The target was 50S ribosomal protein L7ae, in the form of this sequence: MKNNEEKIYSFLGLAMRAGKIVSGDDSTLLELRRGNIKLVIIADDASDNTKKLFKDKSSFRNIPYVNFSTKLQLGLSLGKAPRAVLGIKDQGFSDKIMELINSMNK

The starting binder was a nanobody, numbered sequentially along its chain: EVQLLESGGGEVQPGGSLRLSCAASGFKLEGYLTSWYRQAPGKQREWVSVIWEDGDTFYAESVKGRFTISRDNAKNTLYLQMSSLRAEDTAVYYCVREGFEDDSGLYFPIDYWGQGTLVTVKP

This is the structural model for those sequences.
């Protein structure tokens, strides 16, 4: 599987258009509290406070989370300004995204 | 030049079936994330289905179990088999190559869209 990073960004863009993503700290936290999030993605260059907040809130709810990409790139993928945090609202999309991210780490 | 050309649209009775085709040129379908979208009159464009290069497929809930996306790599053609059609499936259907281009270490979105093919499900 060549260039998994490009594939992940393509799928994030599609997931946004399919209504399966929320982005930004406040919106993602709200949806996480509502039980609508299946995966939290935290930019590698998010602040330590943001990383801790979303790791703690996700762990409390047994929701997986991953550090991936940068704020700038995540925003570009969604057609948005830089985003420190994304929430994936659909299990199938979540599973595919994690599969791709995990294959990059091997 | 990347081109996508949809065909197979038409009028059909409720419960009927149609197969949409999308002939691709300028790239190989199996190397990309490719999808179908639709836009009903007066409504926003909505995603319908996607097929990954590895063959994995995903569907909007409204079409799951009724529509099947597939790809013929030898013909470089994407398909949408539609069955159990309903009035709410009436729309212009678009074939899309999803993608990003790498420029200076950043991936910028670049999508290619076909012209669309009209599907009308009569009452």
């Amino acid at each position: 599987m060549k260039n998994n990073e490009e594939k992940i960004y393509s799928f994030l863009g599609l997931a946004m258009r399919a209504g399966k993503i929320v982005s930004g700290d406040d919106s993602t936290l709200l949806e996480l509290r509502r039980g609508n999030i299946k995966l939290v993605i935290i930019a590698d260059d998010a602040s330590d406070n943001t990383k801790k907040l979303f790791k703690d809130k996700s762990s409390f709810r047994n929701i997986p989370y991953v550090n991936f990409s940068t704020k700038l790139q995540l925003g570009l993928s969604l057609g948005k300004a830089p985003r420190a945090v994304l929430g994936i609202k659909d299990q199938g999309f979540s599973d595919k995204i994690m599969e791709l991210i995990n294959s990059m780490n091997k | 030049e990347v081109q996508l050309l949809e065909s197979g649209g038409g009028e059909v009775q409720p419960g009927g079936s149609l197969r949409l085709s999308c002939a691709a040129s300028g790239f190989k379908l199996e190397g990309y994330l490719t999808s179908w979208y639709r836009q009903a009159p007066g409504k926003q464009r909505e995603w319908v289905s996607v097929i990954w290069e590895d063959g994995d497929t995903f569907y909007a809930e409204s079409v799951k179990g009724r529509f099947t996306i597939s790809r013929d790599n030898a013909k470089n053609t994407l398909y949408l088999q539609m069955s159990s059609l309903r009035a709410e499936d009436t729309a212009v259907y678009y074939c899309v190559r999803e993608g990003f281009e790498d420029d200076s270490g950043l991936y910028f979105p670049i999508d290619y869209w076909g012209q669309g093919t009209l599907v009308t499900v009569k009452p």

All structures and binding outcomes here are computed predictions, and none was tested by experiment.

The first mutant, W52Y+Y107R, was predicted to bind far worse than the starting design. In CDR2, W52 had rested against target residues K7, F11, K96 and L100, while Y107 in CDR3 had lain along the target's E5, E6, Y9 and Q73. The mutant could not be placed reliably, and neither replacement can be blamed alone. The starting design remained the template, the best design so far and the parent of the next mutant.

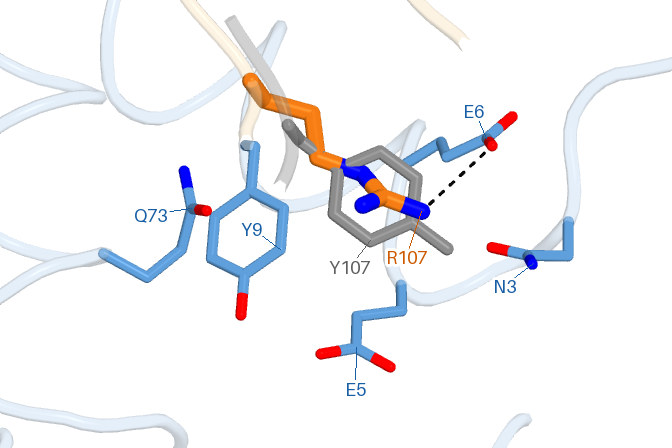
Y107R is shown near target residues E5, E6, Y9 and Q73, with the old side chain gray, the new one orange and the target's residues blue. Dashes in these pictures mark polar contacts in a single prediction; the description keeps to bonds found in a majority of the models.

Next came E98T in CDR3, and computed binding went down. The glutamate had touched target L14 and formed a salt bridge with target R17. Threonine is shorter and uncharged, so losing that bridge is a plausible cause, although the mutant's binding position was too uncertain to confirm it.

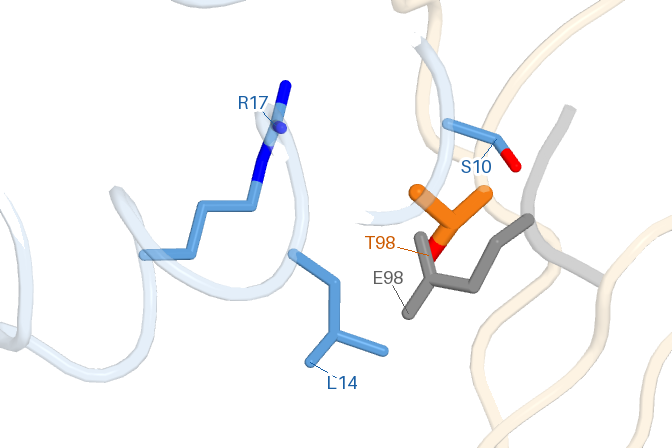
E98T is shown with target residues S10, L14 and R17.

With G99L+F100I, also in CDR3, predicted affinity decreased. The ring of F100 had spanned the target's Y9, S10 and S77, whereas isoleucine reached only S10. The new leucine found no steady partner, and binder residues L33, W52 and E98 lost some packing. A less snug fit seems likely, from either replacement or both.

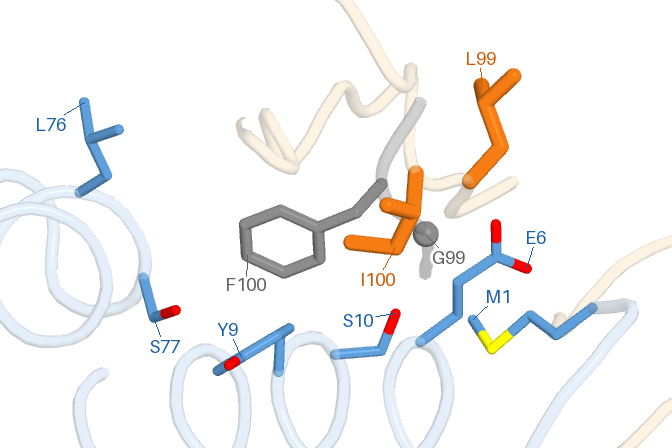
G99L+F100I is shown near target residues E6, Y9, S10, L76 and S77.

Y107L left computed binding about the same. Leucine gave up packing against target E5 and Q73, but still met E6 and Y9 and kept the backbone hydrogen bond to Q73. The tyrosine ring therefore seemed dispensable. The template stayed as it was.

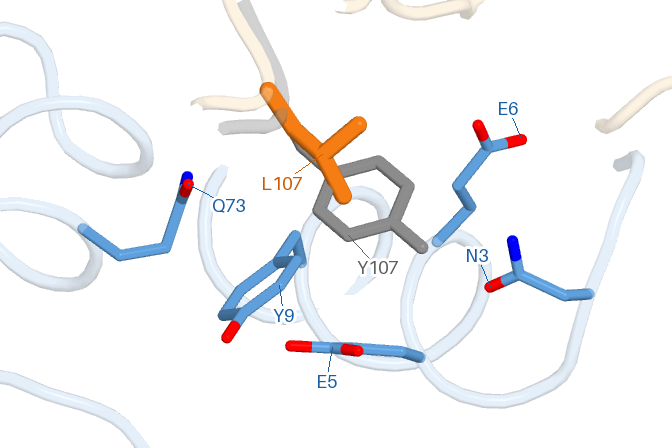
Y107L is shown with target residues E5, E6, Y9 and Q73.

S35T, in CDR1, was expected to reduce affinity. Serine had only grazed target L14. Threonine, with its extra methyl group, settled against that leucine, while the binder's E98 lost its own contact there. The new contact may have come at a neighbor's expense in a crowded spot.

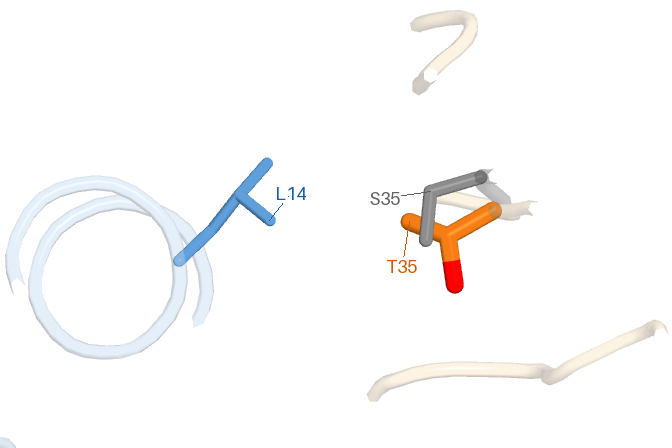
S35T is shown beside target residue L14.

For S35Y+F100V, computed binding went down sharply. No dependable model of the complex emerged, leaving only the old contacts as clues. Tyrosine may have been too bulky beside target L14, and valine too short to cover the target's Y9, S10 and S77, but the two effects could not be separated.

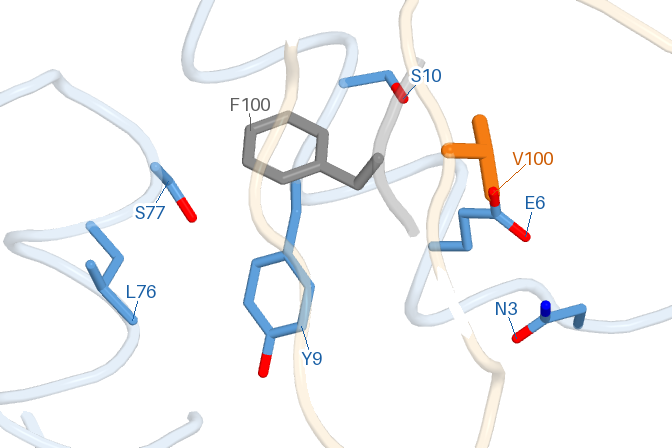
F100V is overlaid on the template's pose, near target residues Y9, S10, L76 and S77.

The CDR3 mutant F100M+P109N was predicted to bind better. The flexible methionine kept contact with target Y9 and S10 and exchanged S77 for E6. Where proline had merely brushed target L76, asparagine hydrogen-bonded to target R17 and to the backbone of S77, and packed against S77 too. Elsewhere, binder D54 gained a salt bridge with target K7, and binder F58 reached target F93. The added polar contacts may have helped, though neither replacement was tested alone. This mutant became the template.

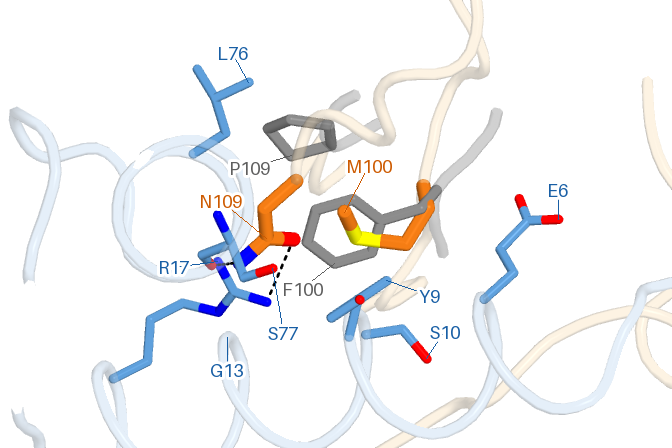
F100M+P109N is shown with target residues E6, Y9, S10, R17, L76 and S77.

On that background, E98L decreased predicted affinity greatly. Leucine still touched target L14 but could not form the salt bridge with R17. The binder shifted, its framework residue Y37 coming away from target R17 and its M100 from target Y9 and S10. This suggested that the charge pair helped to position the whole nanobody, and the template kept its glutamate.

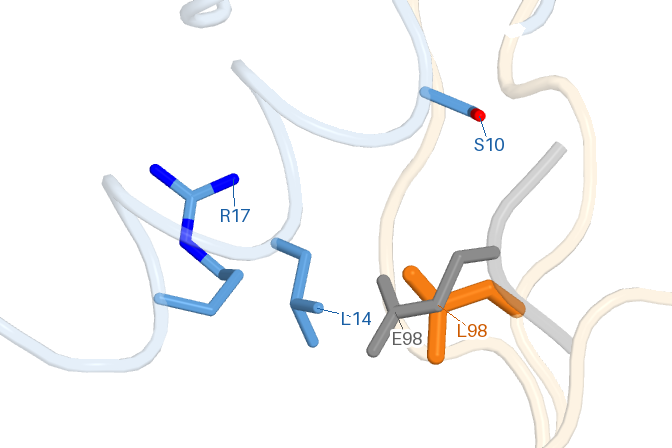
E98L is shown with target residues S10, L14 and R17.

F58M, in CDR2, made little difference to predicted affinity. Methionine covered the same target residues as the ring, F11, G92 and F93, so another hydrophobic side chain could apparently serve here. Meanwhile, target R17 traded a hydrogen bond with binder N109 for one with binder Y37. The replacement was not carried forward.

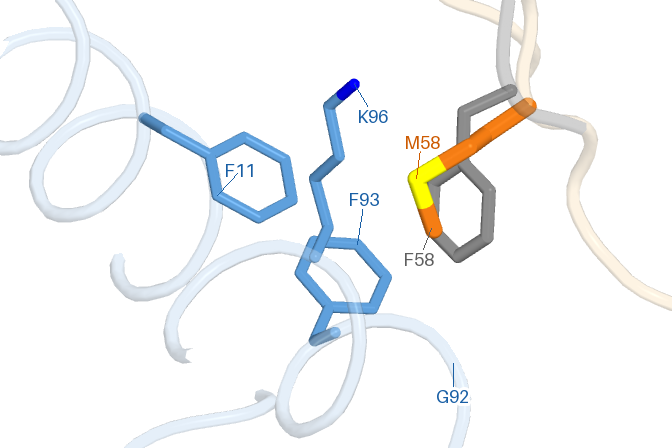
F58M is shown with target residues F11, G92, F93 and K96.

Then came W52V, and computed binding went up. The much smaller valine retained target F11 and K96 while letting go of K7 and L100. Binder D54 switched its salt bridge from target K7 to K96, despite coming near the like charge of target E99. The backbone of binder M100 gained a hydrogen bond to target S10, and binder N109 lost its bond to target R17. Removing bulk may have let the loops settle more comfortably. Valine joined the template.

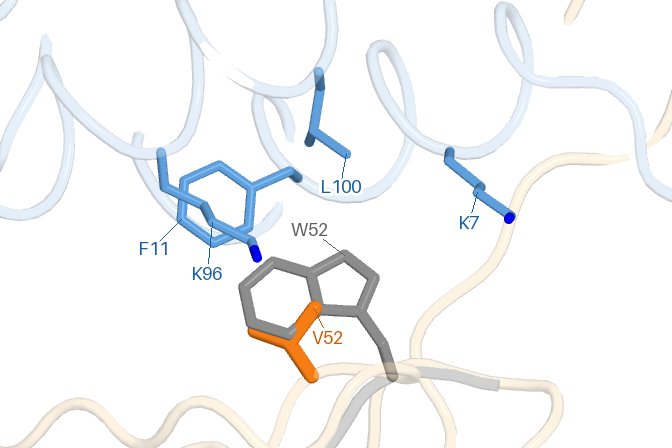
W52V is shown with target residues K7, F11, K96 and L100.

G99S+N109L was expected to enhance affinity, and it became the template in turn. The contacts did little to explain why. Serine, like glycine, hardly reached target S10, and leucine only skimmed target R17 and L76. Elsewhere, the binder's framework W47 regained a contact with target L14 that had been lost with W52V, while binder M100 lost its backbone bond to target S10.

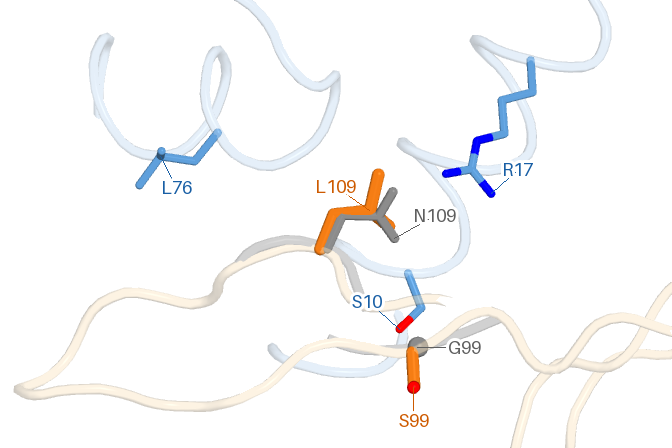
G99S+N109L is shown with target residues S10, R17 and L76.

The next CDR3 mutant, L106V+Y107H, was predicted to bind worse. L106 had nestled against the target's L72 and L76, whereas the shorter valine scarcely reached the surface. Histidine preserved most of the tyrosine's contacts, losing target E5 but adding a hydrogen bond to target E6. The lost leucine packing was thus the likelier cause, although no mutant isolated it.

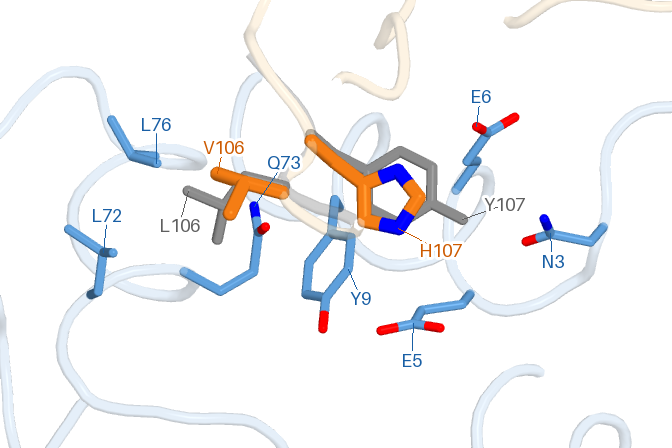
L106V+Y107H is shown with target residues E5, E6, Y9, L72, Q73 and L76.

With E98V, predicted affinity decreased steeply. Valine had no charge to offer target R17, and the mutant found no convincing position on the target. As with threonine and leucine at this site, the simplest reading was that the salt bridge mattered.

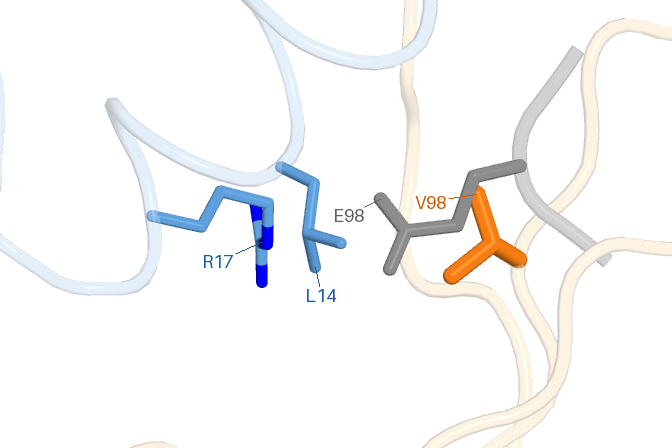
E98V is shown with target residues L14 and R17.

V50I+F108E was expected to reduce affinity severely. V50 in CDR2 had sat against target L14, and F108 in CDR3 against target L76. Isoleucine might have crowded the first site, and glutamate would have brought a charge to the hydrophobic second one. Without a trustworthy structure of the mutant, both ideas remained conjecture.

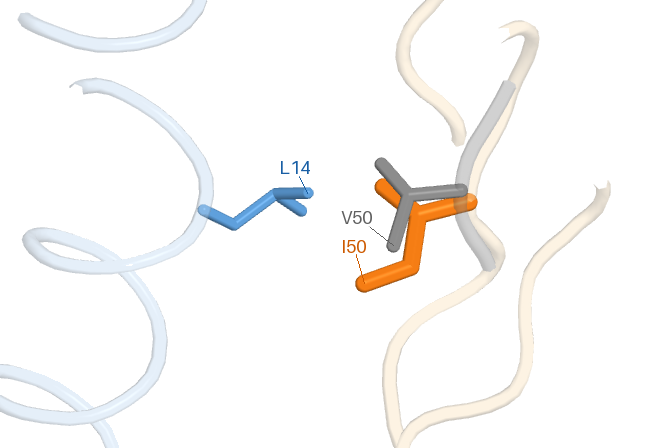
V50I is shown beside target residue L14.

After M100L, computed binding was essentially unchanged. Methionine had been touching target Y9, S10 and S77, while leucine held on to Y9 and picked up E6 in place of the two serines. Either hydrophobic side chain seemed adequate, and the template retained methionine.

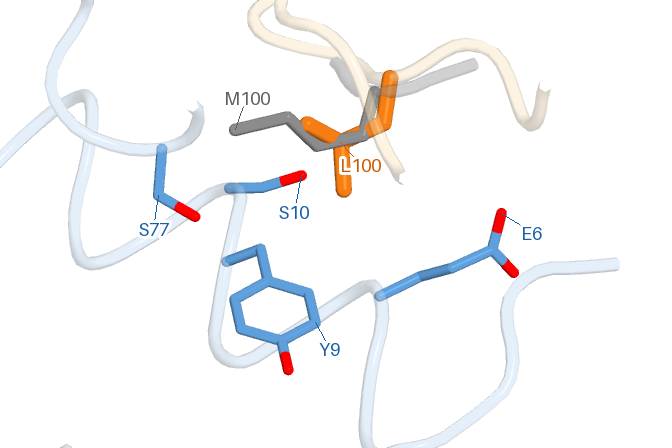
M100L is shown with target residues E6, Y9, S10 and S77.

The mutant M100H+F108E was predicted to bind far worse. Histidine kept the contacts with target Y9, S10 and S77 and added hydrogen bonds to the backbone of Y9 and S10. Glutamate, however, made no lasting contact where phenylalanine had covered target L76, and binder E53 came away from target K7. Both mutants carrying F108E had fared very badly, which pointed to that replacement without proving it responsible.

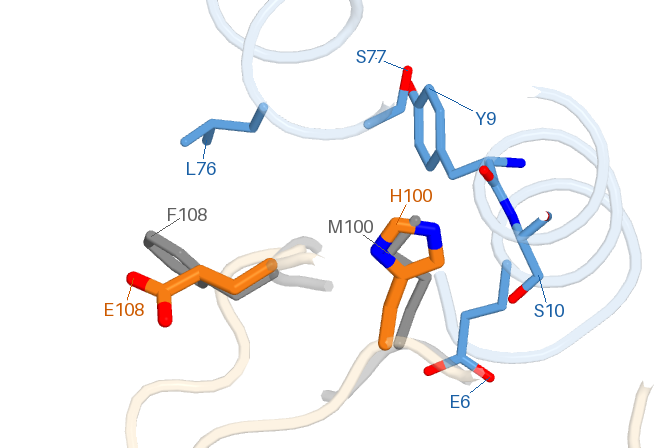
M100H+F108E is shown with target residues E6, Y9, S10, L76 and S77.

The best design overall carried W52V+G99S+F100M+P109L relative to the start. It was predicted to bind far better than the starting nanobody, and its interface was modelled with confidence.

Its sequence was: EVQLLESGGGEVQPGGSLRLSCAASGFKLEGYLTSWYRQAPGKQREWVSVIVEDGDTFYAESVKGRFTISRDNAKNTLYLQMSSLRAEDTAVYYCVRESMEDDSGLYFLIDYWGQGTLVTVKP

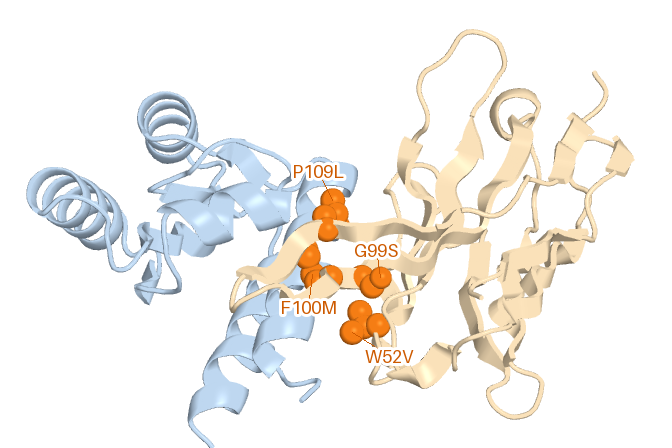
The whole final complex is shown with the target pale blue, the binder pale orange and the side chains that differ from the start as orange spheres.

So what did this target want from a binder? Most clearly, the predictions favored glutamate at binder position 98, paired with target R17, which also met the binder's D111 and Y37. Every uncharged replacement tried at 98 reduced predicted affinity. Next to that charge pair, the binder's L33, W47, V50, V52 and F58 covered the hydrophobic helical surface formed by target F11, L14, A18 and F93, with binder D54 and D56 pairing with target K96. Bigger was not necessarily better there: valine was preferred to tryptophan at 52, serine to threonine at 35, and methionine matched phenylalanine at 58.

Along CDR3, the predictions favored methionine or leucine at 100 and tyrosine or leucine at 107, both against target Y9, with hydrophobic L106 and F108 covering the patch at target L72 and L76. Binder S99 and L109 were favored as a pair, despite little direct contact. The things to avoid were removing the charge at 98 and enlarging 35 and, on the weaker evidence of paired replacements, putting a beta-branched residue at 100, a shorter one at 106 or an acidic one at 108.